# Mutations in a minibinder for a stink bug odorant-binding protein

A leucine lies at the heart of this site on odorant-binding protein 7 from Pentatomidae, the stink bugs. It projects from a target helix, with lysines to one side and a glycine one turn further along. The starting design, an 81-residue minibinder, approaches it with its second and third helices.

Target sequence, which may be one domain of the protein: MKYLLLSAVLCYAYAASIDESKNLLKKELQVFGKCMAEGNVTESAVESIFKKGEVPETNQIKCLLACHMKGMGYLSDDGKMDWKKLDEINKIEYVDPEHVKKALEVDAVCSKKVPQNLANACEVGYAVTKCFLDEAKKRNLPIIGPESAQ

Starting binder: NEEIKELIKEAKKYLEELEELAEGGSAAARFYLEVVKSIVEDKVEEIRKVDPDNEEKIAEILKDMAKSLKILLNLMKIWFQ

The two are predicted to dock like this:
Amino acid sequence: MKYLLLSAVLCYAYAASIDESKNLLKKELQVFGKCMAEGNVTESAVESIFKKGEVPETNQIKCLLACHMKGMGYLSDDGKMDWKKLDEINKIEYVDPEHVKKALEVDAVCSKKVPQNLANACEVGYAVTKCFLDEAKKRNLPIIGPESAQ
Amino acid sequence: NEEIKELIKEAKKYLEELEELAEGGSAAARFYLEVVKSIVEDKVEEIRKVDPDNEEKIAEILKDMAKSLKILLNLMKIWFQ
């Protein structure tokens, strides 16, 4: 009986971790989709971000990224980053501990590289996303998406 | 209501395409489908809470669901093809 309860607790803890990552990806997709719809952004307009890690410099895309980051809770309306919140999200979103380590390294580098005096939230959304993708490429960290949850 | 029927048909089509991509795909693709299904379940539950006679609200939720599914299907193609 005692060992069956321990086994159940371990299975529950593992299942809760997977559920947490699933729920966060769900929120990511809902927020991103809502921001695309509100900004009238097509999937082809964001294809280079996901396929090449290249961020278009158009205002439409910059504001899409800001909208997404605000919806996820790590960018304020006045353009202030909450890097601790982003670290928390990355710890949940990346299941592989090696990927978590890399993602936190990227956040640390980008928190120092991204200027604190950018004109607006859209410029912050662009700068943060570009920095993350560039630093992630250097480390062979998977781009944000379903692969990160594996 | 013909609009509601058309929206359900559209949503079902997108889900079937998502299922086909996941069936031939990786563990990551199947996980993505699970997340998309959970989003659909939320929309179905949202509809269940609406007065059945409020067809305007039901159609609004279905339009949002179909639009979301189309976006998610196209993103799946970008990520897994």
């Amino acid at each position: 009986m005692k060992y069956l309860l321990l086994s159940a607790v371990l299975c529950y803890a593992y299942a809760a971790s997977i559920d947490e990552s699933k729920n966060l990806l769900k929120k990511e997709l809902q927020v991103f989709g809502k921001c695309m719809a509100e900004g009238n952004v097509t999937e082809s307009a964001v294809e280079s971000i996901f396929k090449k890690g290249e961020v278009p410099e158009t205002n439409q895309i910059k504001c899409l990224l800001a909208c997404h980051m605000k919806g996820m809770g790590y960018l304020s309306d006045d353009g202030k980053m909450d890097w601790k919140k982003l670290d928390e999200i990355n710890k949940i979103e990346y299941v592989d501990p090696e990927h978590v380590k890399k993602a936190l390294e990227v956040d640390a580098v980008c928190s120092k590289k991204v200027p604190q005096n950018l004109a607006n939230a859209c410029e912050v959304g662009y700068a943060v996303t570009k920095c993350f993708l560039d630093e992630a490429k250097k480390r062979n960290l998977p781009i944000i998406g379903p692969e990160s949850a594996q | 209501n013909e609009e509601i029927k058309e929206l359900i048909k559209e949503a079902k089509k997108y889900l079937e395409e998502l299922e086909e991509l996941a069936e031939g795909g990786s563990a990551a693709a199947r996980f993505y489908l699970e997340v998309v299904k959970s989003i659909v379940e939320d929309k179905v539950e949202e509809i269940r809470k609406v007065d059945p006679d409020n067809e305007e609200k039901i159609a609004e939720i279905l339009k949002d669901m179909a639009k979301s599914l189309k976006i998610l299907l196209n993103l799946m193609k970008i990520w897994f093809q």

Structures and outcomes here all come from computer prediction, and none from experiment.

That leucine is the target's Leu29, initially met by the binder's Tyr32, Val35, Leu72 and Trp79. The binder's second helix also covers target Lys22, Leu25 and Lys26, while its third runs past Gly33 and Ala37 toward Glu43 and Phe50. Both helices touch Pro146, near the target's C-terminus. Each trial mutates the incumbent, the best design so far, and is compared with it.

## Trial 1: A28V+D42V

A28V+D42V is predicted to be very harmful. In the binder's second helix, Ala28 rests against target Pro146 and Gln150, and Asp42 forms a salt bridge with target Lys26. The variant cannot be placed reliably on the target. Valine cannot replace the salt bridge, may crowd position 28 and suits helices less well than alanine, so either mutation could be responsible. The starting design stays.

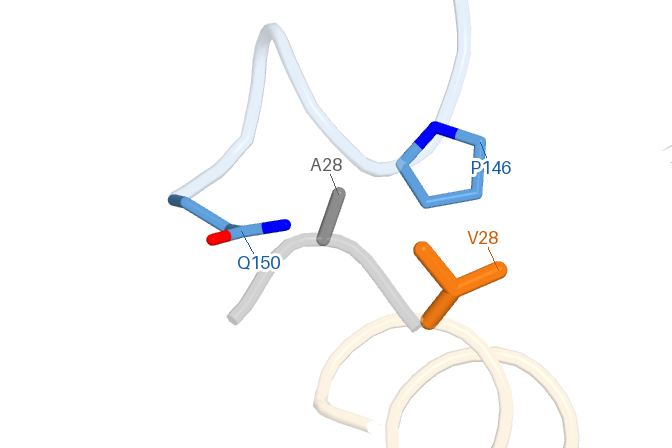
A28V beside target Pro146 and Gln150, with the old side chain gray, the new one orange and target residues blue. These views use one predicted model apiece and draw its polar contacts as dashes; the discussion ignores those that don't recur across predictions.

## Trial 2: K49N+W79M

With K49N+W79M, a much weaker binder is expected. Binder position 49 has no lasting target contact as lysine or asparagine. Trp79, in the third helix, spans target Leu29, Phe50 and Pro146, whereas methionine retains only Phe50. Binder Ala28 picks up target Glu147. The likeliest explanation is that a slender chain cannot bridge what the broad indole ring does, although K49N is not tested separately. Neither mutation is kept.

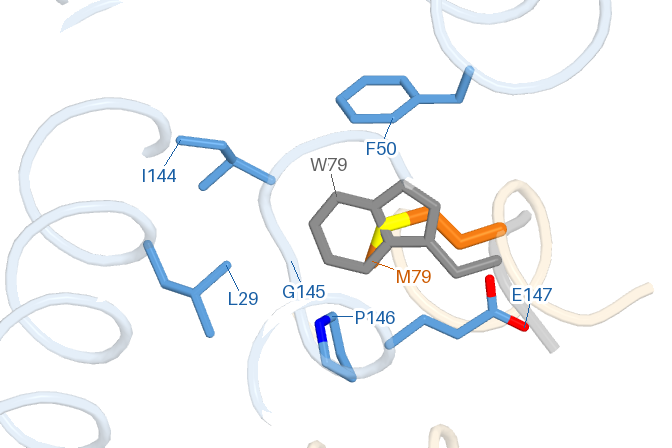
W79M with target Leu29, Phe50, Pro146 and neighbouring residues.

## Trial 3: E34V+K67P

The prediction for E34V+K67P is severe harm. Binder Glu34 only grazes target Lys22, and binder Lys67 lies against target Ala37. No dependable binding geometry emerges for the variant. Proline lacks the backbone NH that a helix needs, so disruption of the third helix is a reasonable guess, but the valine may contribute. The incumbent stands.

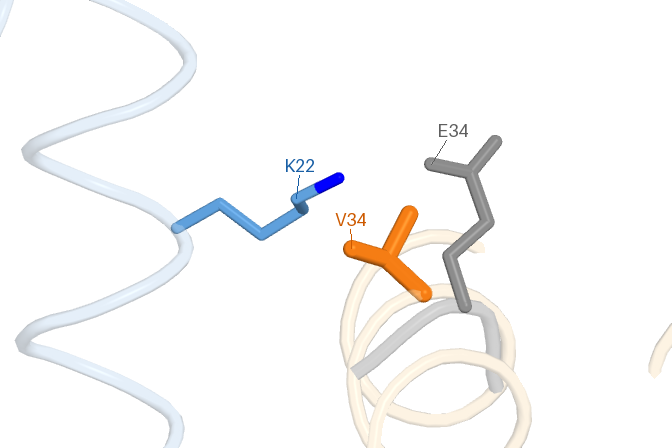
E34V near target Lys22.

## Trial 4: S68L

S68L is predicted to be helpful. Ser68, in the binder's third helix, makes no consistent contact, but leucine reaches target Gly33. Elsewhere, binder Glu34 settles against target Lys22. Glycine leaves a shallow hollow on a helix surface, and the longer, nonpolar side chain probably fills space that serine leaves open. This variant becomes the incumbent.

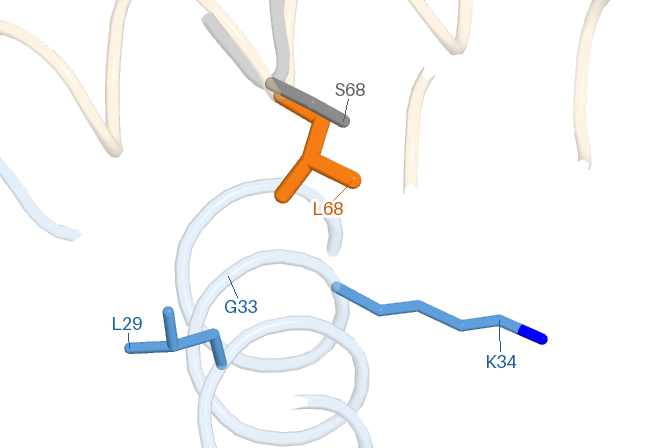
S68L with target Leu29, Gly33 and Lys34.

## Trial 5: A28V+Q81L

A28V+Q81L is expected to give a far weaker binder. Binder position 28 shifts from target Gln150 to Pro146, and the terminal residue 81 loses its faint contact with target Lys51. Binder Val35 trades target Leu25 for Leu29, and Glu34 leaves Lys22, suggesting that the second helix has moved. Suspicion falls on A28V, now present in two poor variants, though never alone. The pair is discarded.

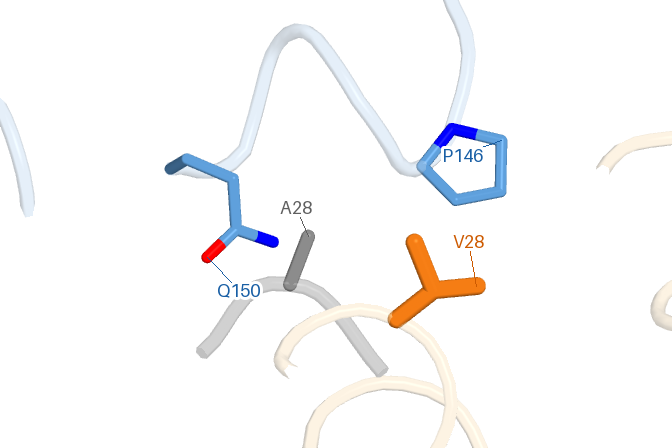
A28V with target Pro146 and Gln150, the old binder laid onto the new pose.

## Trial 6: F31I+I39M

F31I+I39M is predicted to be harmless, leaving the design about level. Binder Phe31 touches target Lys22, Leu25 and Ala149; isoleucine keeps Ala149 and exchanges the others for Pro146 and Gln150. Met39 adds target Leu29 to the Lys26 and Gln30 contacts of isoleucine. Binder Trp79 gains Gly145, while Ser38 and Leu72 lose packing against Lys26 and Leu29, respectively. These nonpolar swaps seem to redistribute contact with no net benefit, and the incumbent is retained.

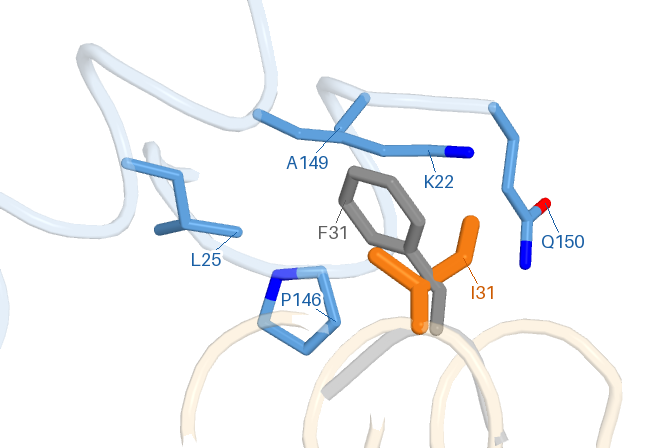
F31I with target Lys22, Leu25, Pro146, Ala149 and Gln150, the old binder laid onto the new pose.

## Trial 7: L72R

A far weaker binder is expected from L72R. Leu72, in the binder's third helix, sits on target Leu29, and with arginine the model finds no convincing arrangement of the complex. Burying a charge against this nonpolar centre is probably costly. Leucine stays for the next trial.

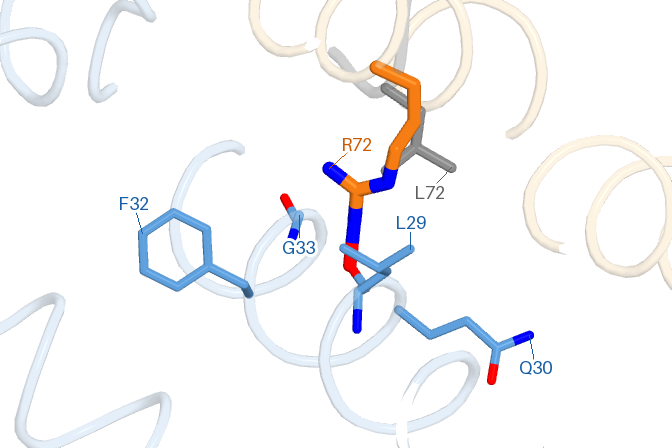
L72R among target Leu29, Gln30, Phe32 and Gly33.

## Trial 8: N74K

N74K is predicted to be harmful. Binder residue 74 touches target Glu43 as either asparagine or lysine, but no salt bridge appears despite the opposite charges. The neighbouring Leu75 also loses its contact with Glu43. The short amide may simply fit better than a long, flexible chain, so Asn74 remains.

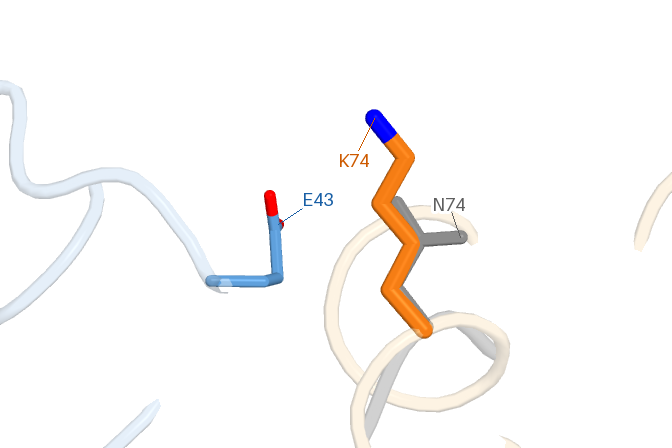
N74K beside target Glu43.

## Trial 9: A28F+D42H

For A28F+D42H, the predicted harm is large. Binder Ala28 touches target Gln150 and Asp42 pairs with target Lys26, but the variant's position on the target is too uncertain to assign contacts. As in trial 1, enlarging residue 28 coincides with removing the acid at 42, so crowding and a lost salt bridge cannot be told apart. Both mutations are dropped.

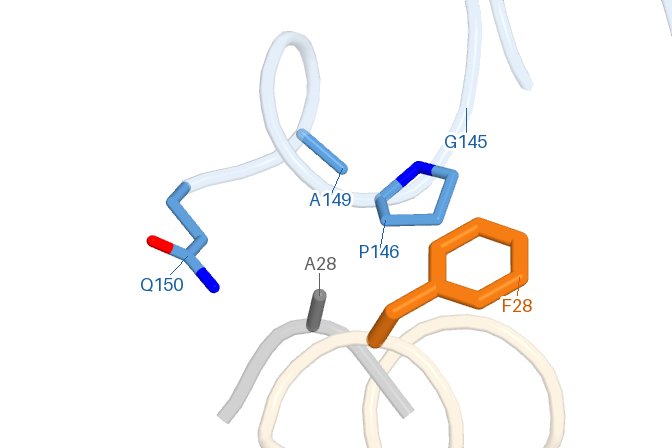
A28F with target Gly145, Pro146, Ala149 and Gln150.

## Trial 10: Y32D+N74Y

Y32D+N74Y should, by prediction, be a much weaker binder. Binder Tyr32 covers target Leu29 and Pro146, and Asn74 meets target Glu43. The variant yields no trustworthy complex. Aspartate puts a charge where a ring covers nonpolar surface, and tyrosine may be too bulky at 74; either could be damaging. The incumbent is unchanged.

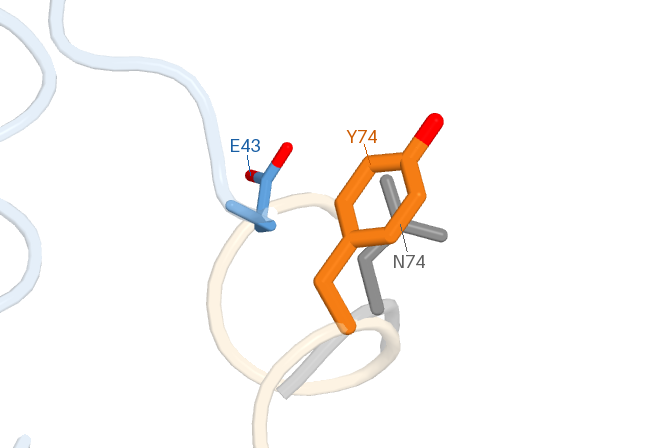
N74Y beside target Glu43, the variant laid onto the earlier design's pose.

## Trial 11: L72Y

L72Y is expected to make a stronger binder. Tyrosine keeps leucine's contact with target Leu29 and adds a hydrogen bond to that residue's backbone. Binder Asp42 gains a hydrogen bond to Gln30, Lys67 gains one to the Ala37 backbone, and Val35 reaches Leu29, although Ile71 leaves Gly33. Unlike arginine, tyrosine offers a hydrogen-bond donor on an uncharged ring, which plausibly suits this nonpolar spot. The new incumbent carries S68L+L72Y.

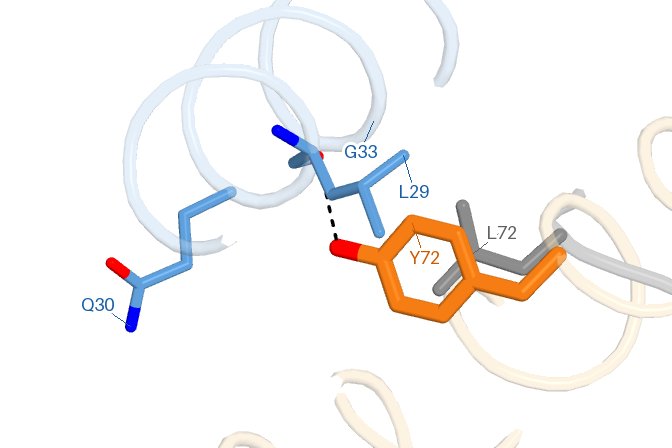
L72Y with target Leu29, Gln30 and Gly33.

## Trial 12: K70Q+I71V

The pair K70Q+I71V is predicted to do harm. Binder position 70 only brushes target Glu43, before and after. Ile71 touches target Met36 and Ala37, but the shorter valine reaches only Met36. The hydrogen bonds from binder Asp42 to Gln30 and Lys67 to Ala37 disappear, and Leu75 gains Phe50 while losing Glu43. Looser packing at 71 is a plausible cause, though removing a positive charge near Glu43 could also matter. Neither is carried forward.

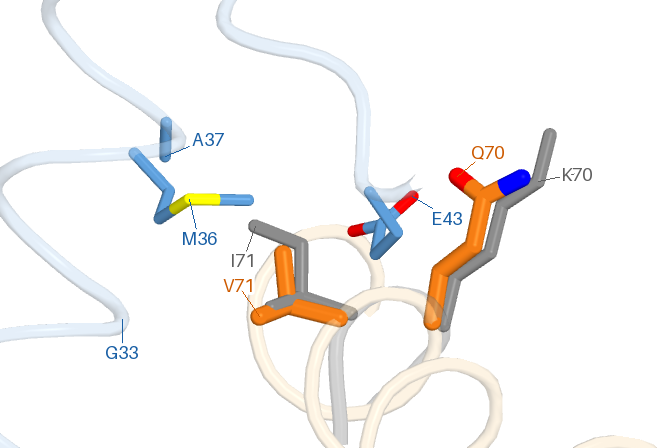
K70Q+I71V with target Gly33, Met36, Ala37 and Glu43.

## Trial 13: S38A+Y72F

A weaker binder is expected with S38A+Y72F. Each mutation removes a hydroxyl: binder Ala38 still touches target Lys26 and Phe72 still touches target Leu29, but both hydrogen bonds are gone, as is that from Asp42 to Gln30. The result suggests that these polar contacts add something beyond packing, without showing which matters more. The incumbent holds.

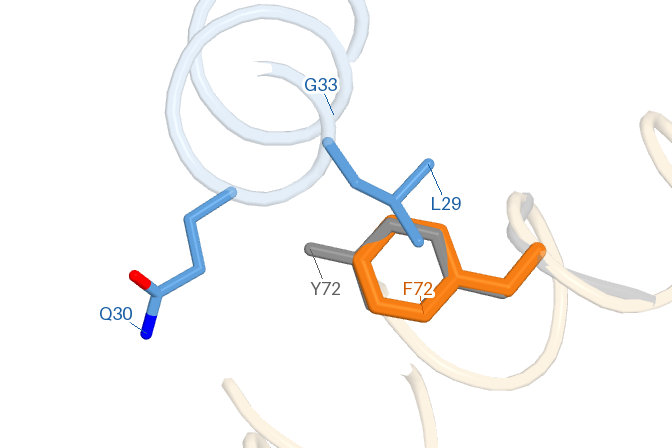
Y72F with target Leu29, Gln30 and Gly33.

## Trial 14: S38E+K67R

S38E+K67R comes out as helpful in the prediction. Binder Ser38 hydrogen-bonds to target Lys26, whereas glutamate packs against both Lys22 and Lys26 and forms salt bridges with them. Arg67 preserves lysine's contact with target Ala37 and its hydrogen bonds to the Ala37 backbone and Asn40. Binder Ile71 regains Gly33, while the Asp42 bond to Gln30 and the Leu75 contact with Glu43 are lost. The new salt bridges are the likelier source of the gain, but neither mutation is isolated. Both join the incumbent.

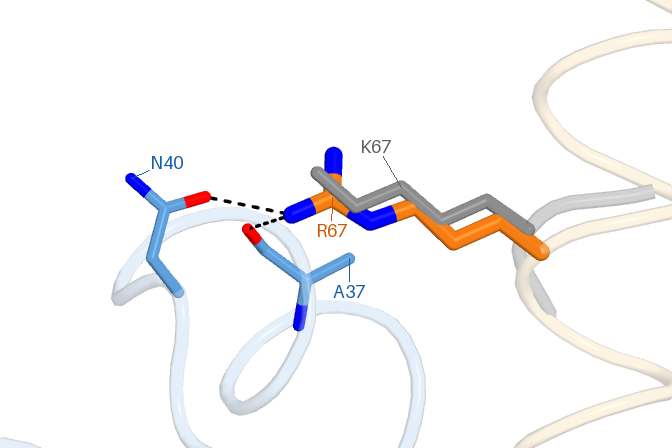
K67R with target Ala37 and Asn40.

## Trial 15: I71Y

I71Y is predicted to be strongly harmful. Binder Ile71 fits against target Gly33, Met36 and Ala37; tyrosine keeps Met36 but otherwise reaches toward Phe32 and Glu43. Binder Lys70 gains Glu43 and Leu75 gains Phe50, yet Asn74 loses its hydrogen bond and packing with Glu43, and Glu38 stops packing against Lys22. The ring appears too large for isoleucine's niche and seems to displace neighbouring contacts. Ile71 is kept.

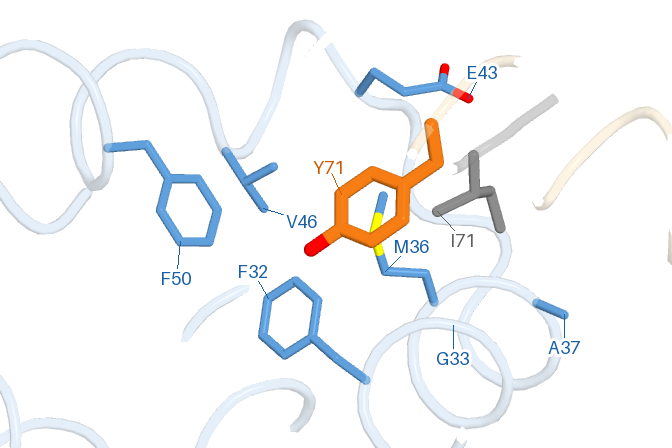
I71Y with target Phe32, Gly33, Met36, Ala37 and Glu43.

## Trial 16: I78L

With I78L, the design is expected to be a weaker binder. Either residue, near the end of the binder's third helix, touches target Glu47, Phe50 and Lys51 and makes a backbone hydrogen bond to Lys51. The losses are distant: packing of binder Glu38 on Lys22, Ile39 on Leu29 and Ile71 on Gly33. The local contacts do not explain the result, and the mutation is not adopted.

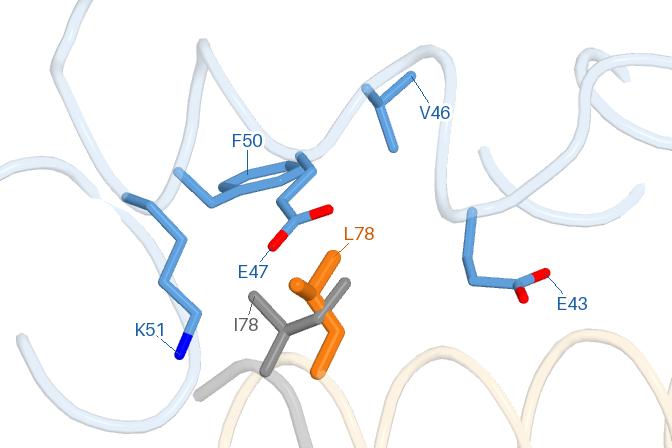
I78L with target Glu43, Val46, Glu47, Phe50 and Lys51.

## What the predictions favor at this site

The best design is that of trial 14, carrying S38E+K67R+S68L+L72Y. It is predicted to be a much stronger binder than the start, and its interface is modelled with confidence.

Final binder: NEEIKELIKEAKKYLEELEELAEGGSAAARFYLEVVKEIVEDKVEEIRKVDPDNEEKIAEILKDMARLLKIYLNLMKIWFQ

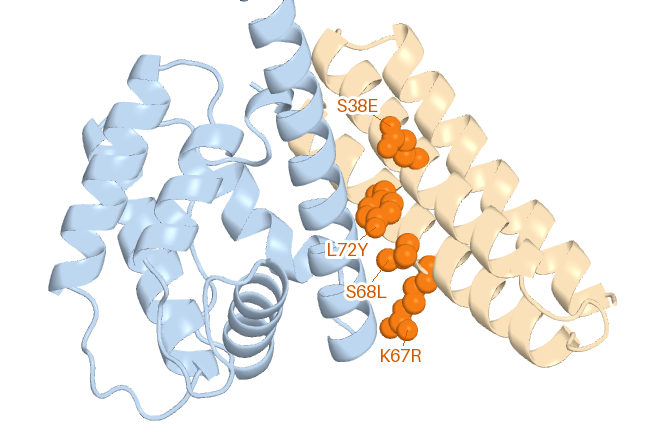
The whole final complex, with the target pale blue, the binder pale orange and side chains that differ from the start as orange spheres.

The predictions favor a close-fitting, largely nonpolar core around target Leu29 and Gly33. Single mutations support binder Leu68 over the glycine, Tyr72 for packing and a backbone hydrogen bond at Leu29, and isoleucine at 71 and 78. Paired mutations suggest keeping the rings of Tyr32 and Trp79, the latter linking Leu29, Phe50 and Pro146. Positions 31 and 39 tolerate the one pair of nonpolar replacements tried.

Around that core, the modelled interface favors acids at binder positions 38 and 42 facing target Lys22 and Lys26, a long hydrogen-bond donor at 67 for Ala37 and Asn40, and asparagine at 74 beside Glu43.

The clearest things to avoid are arginine at 72, tyrosine at 71 and lysine at 74. On the less certain evidence of paired mutations, the predictions also discourage enlarging Ala28, removing the charge at 42, shrinking Ile71 and putting proline into the third helix.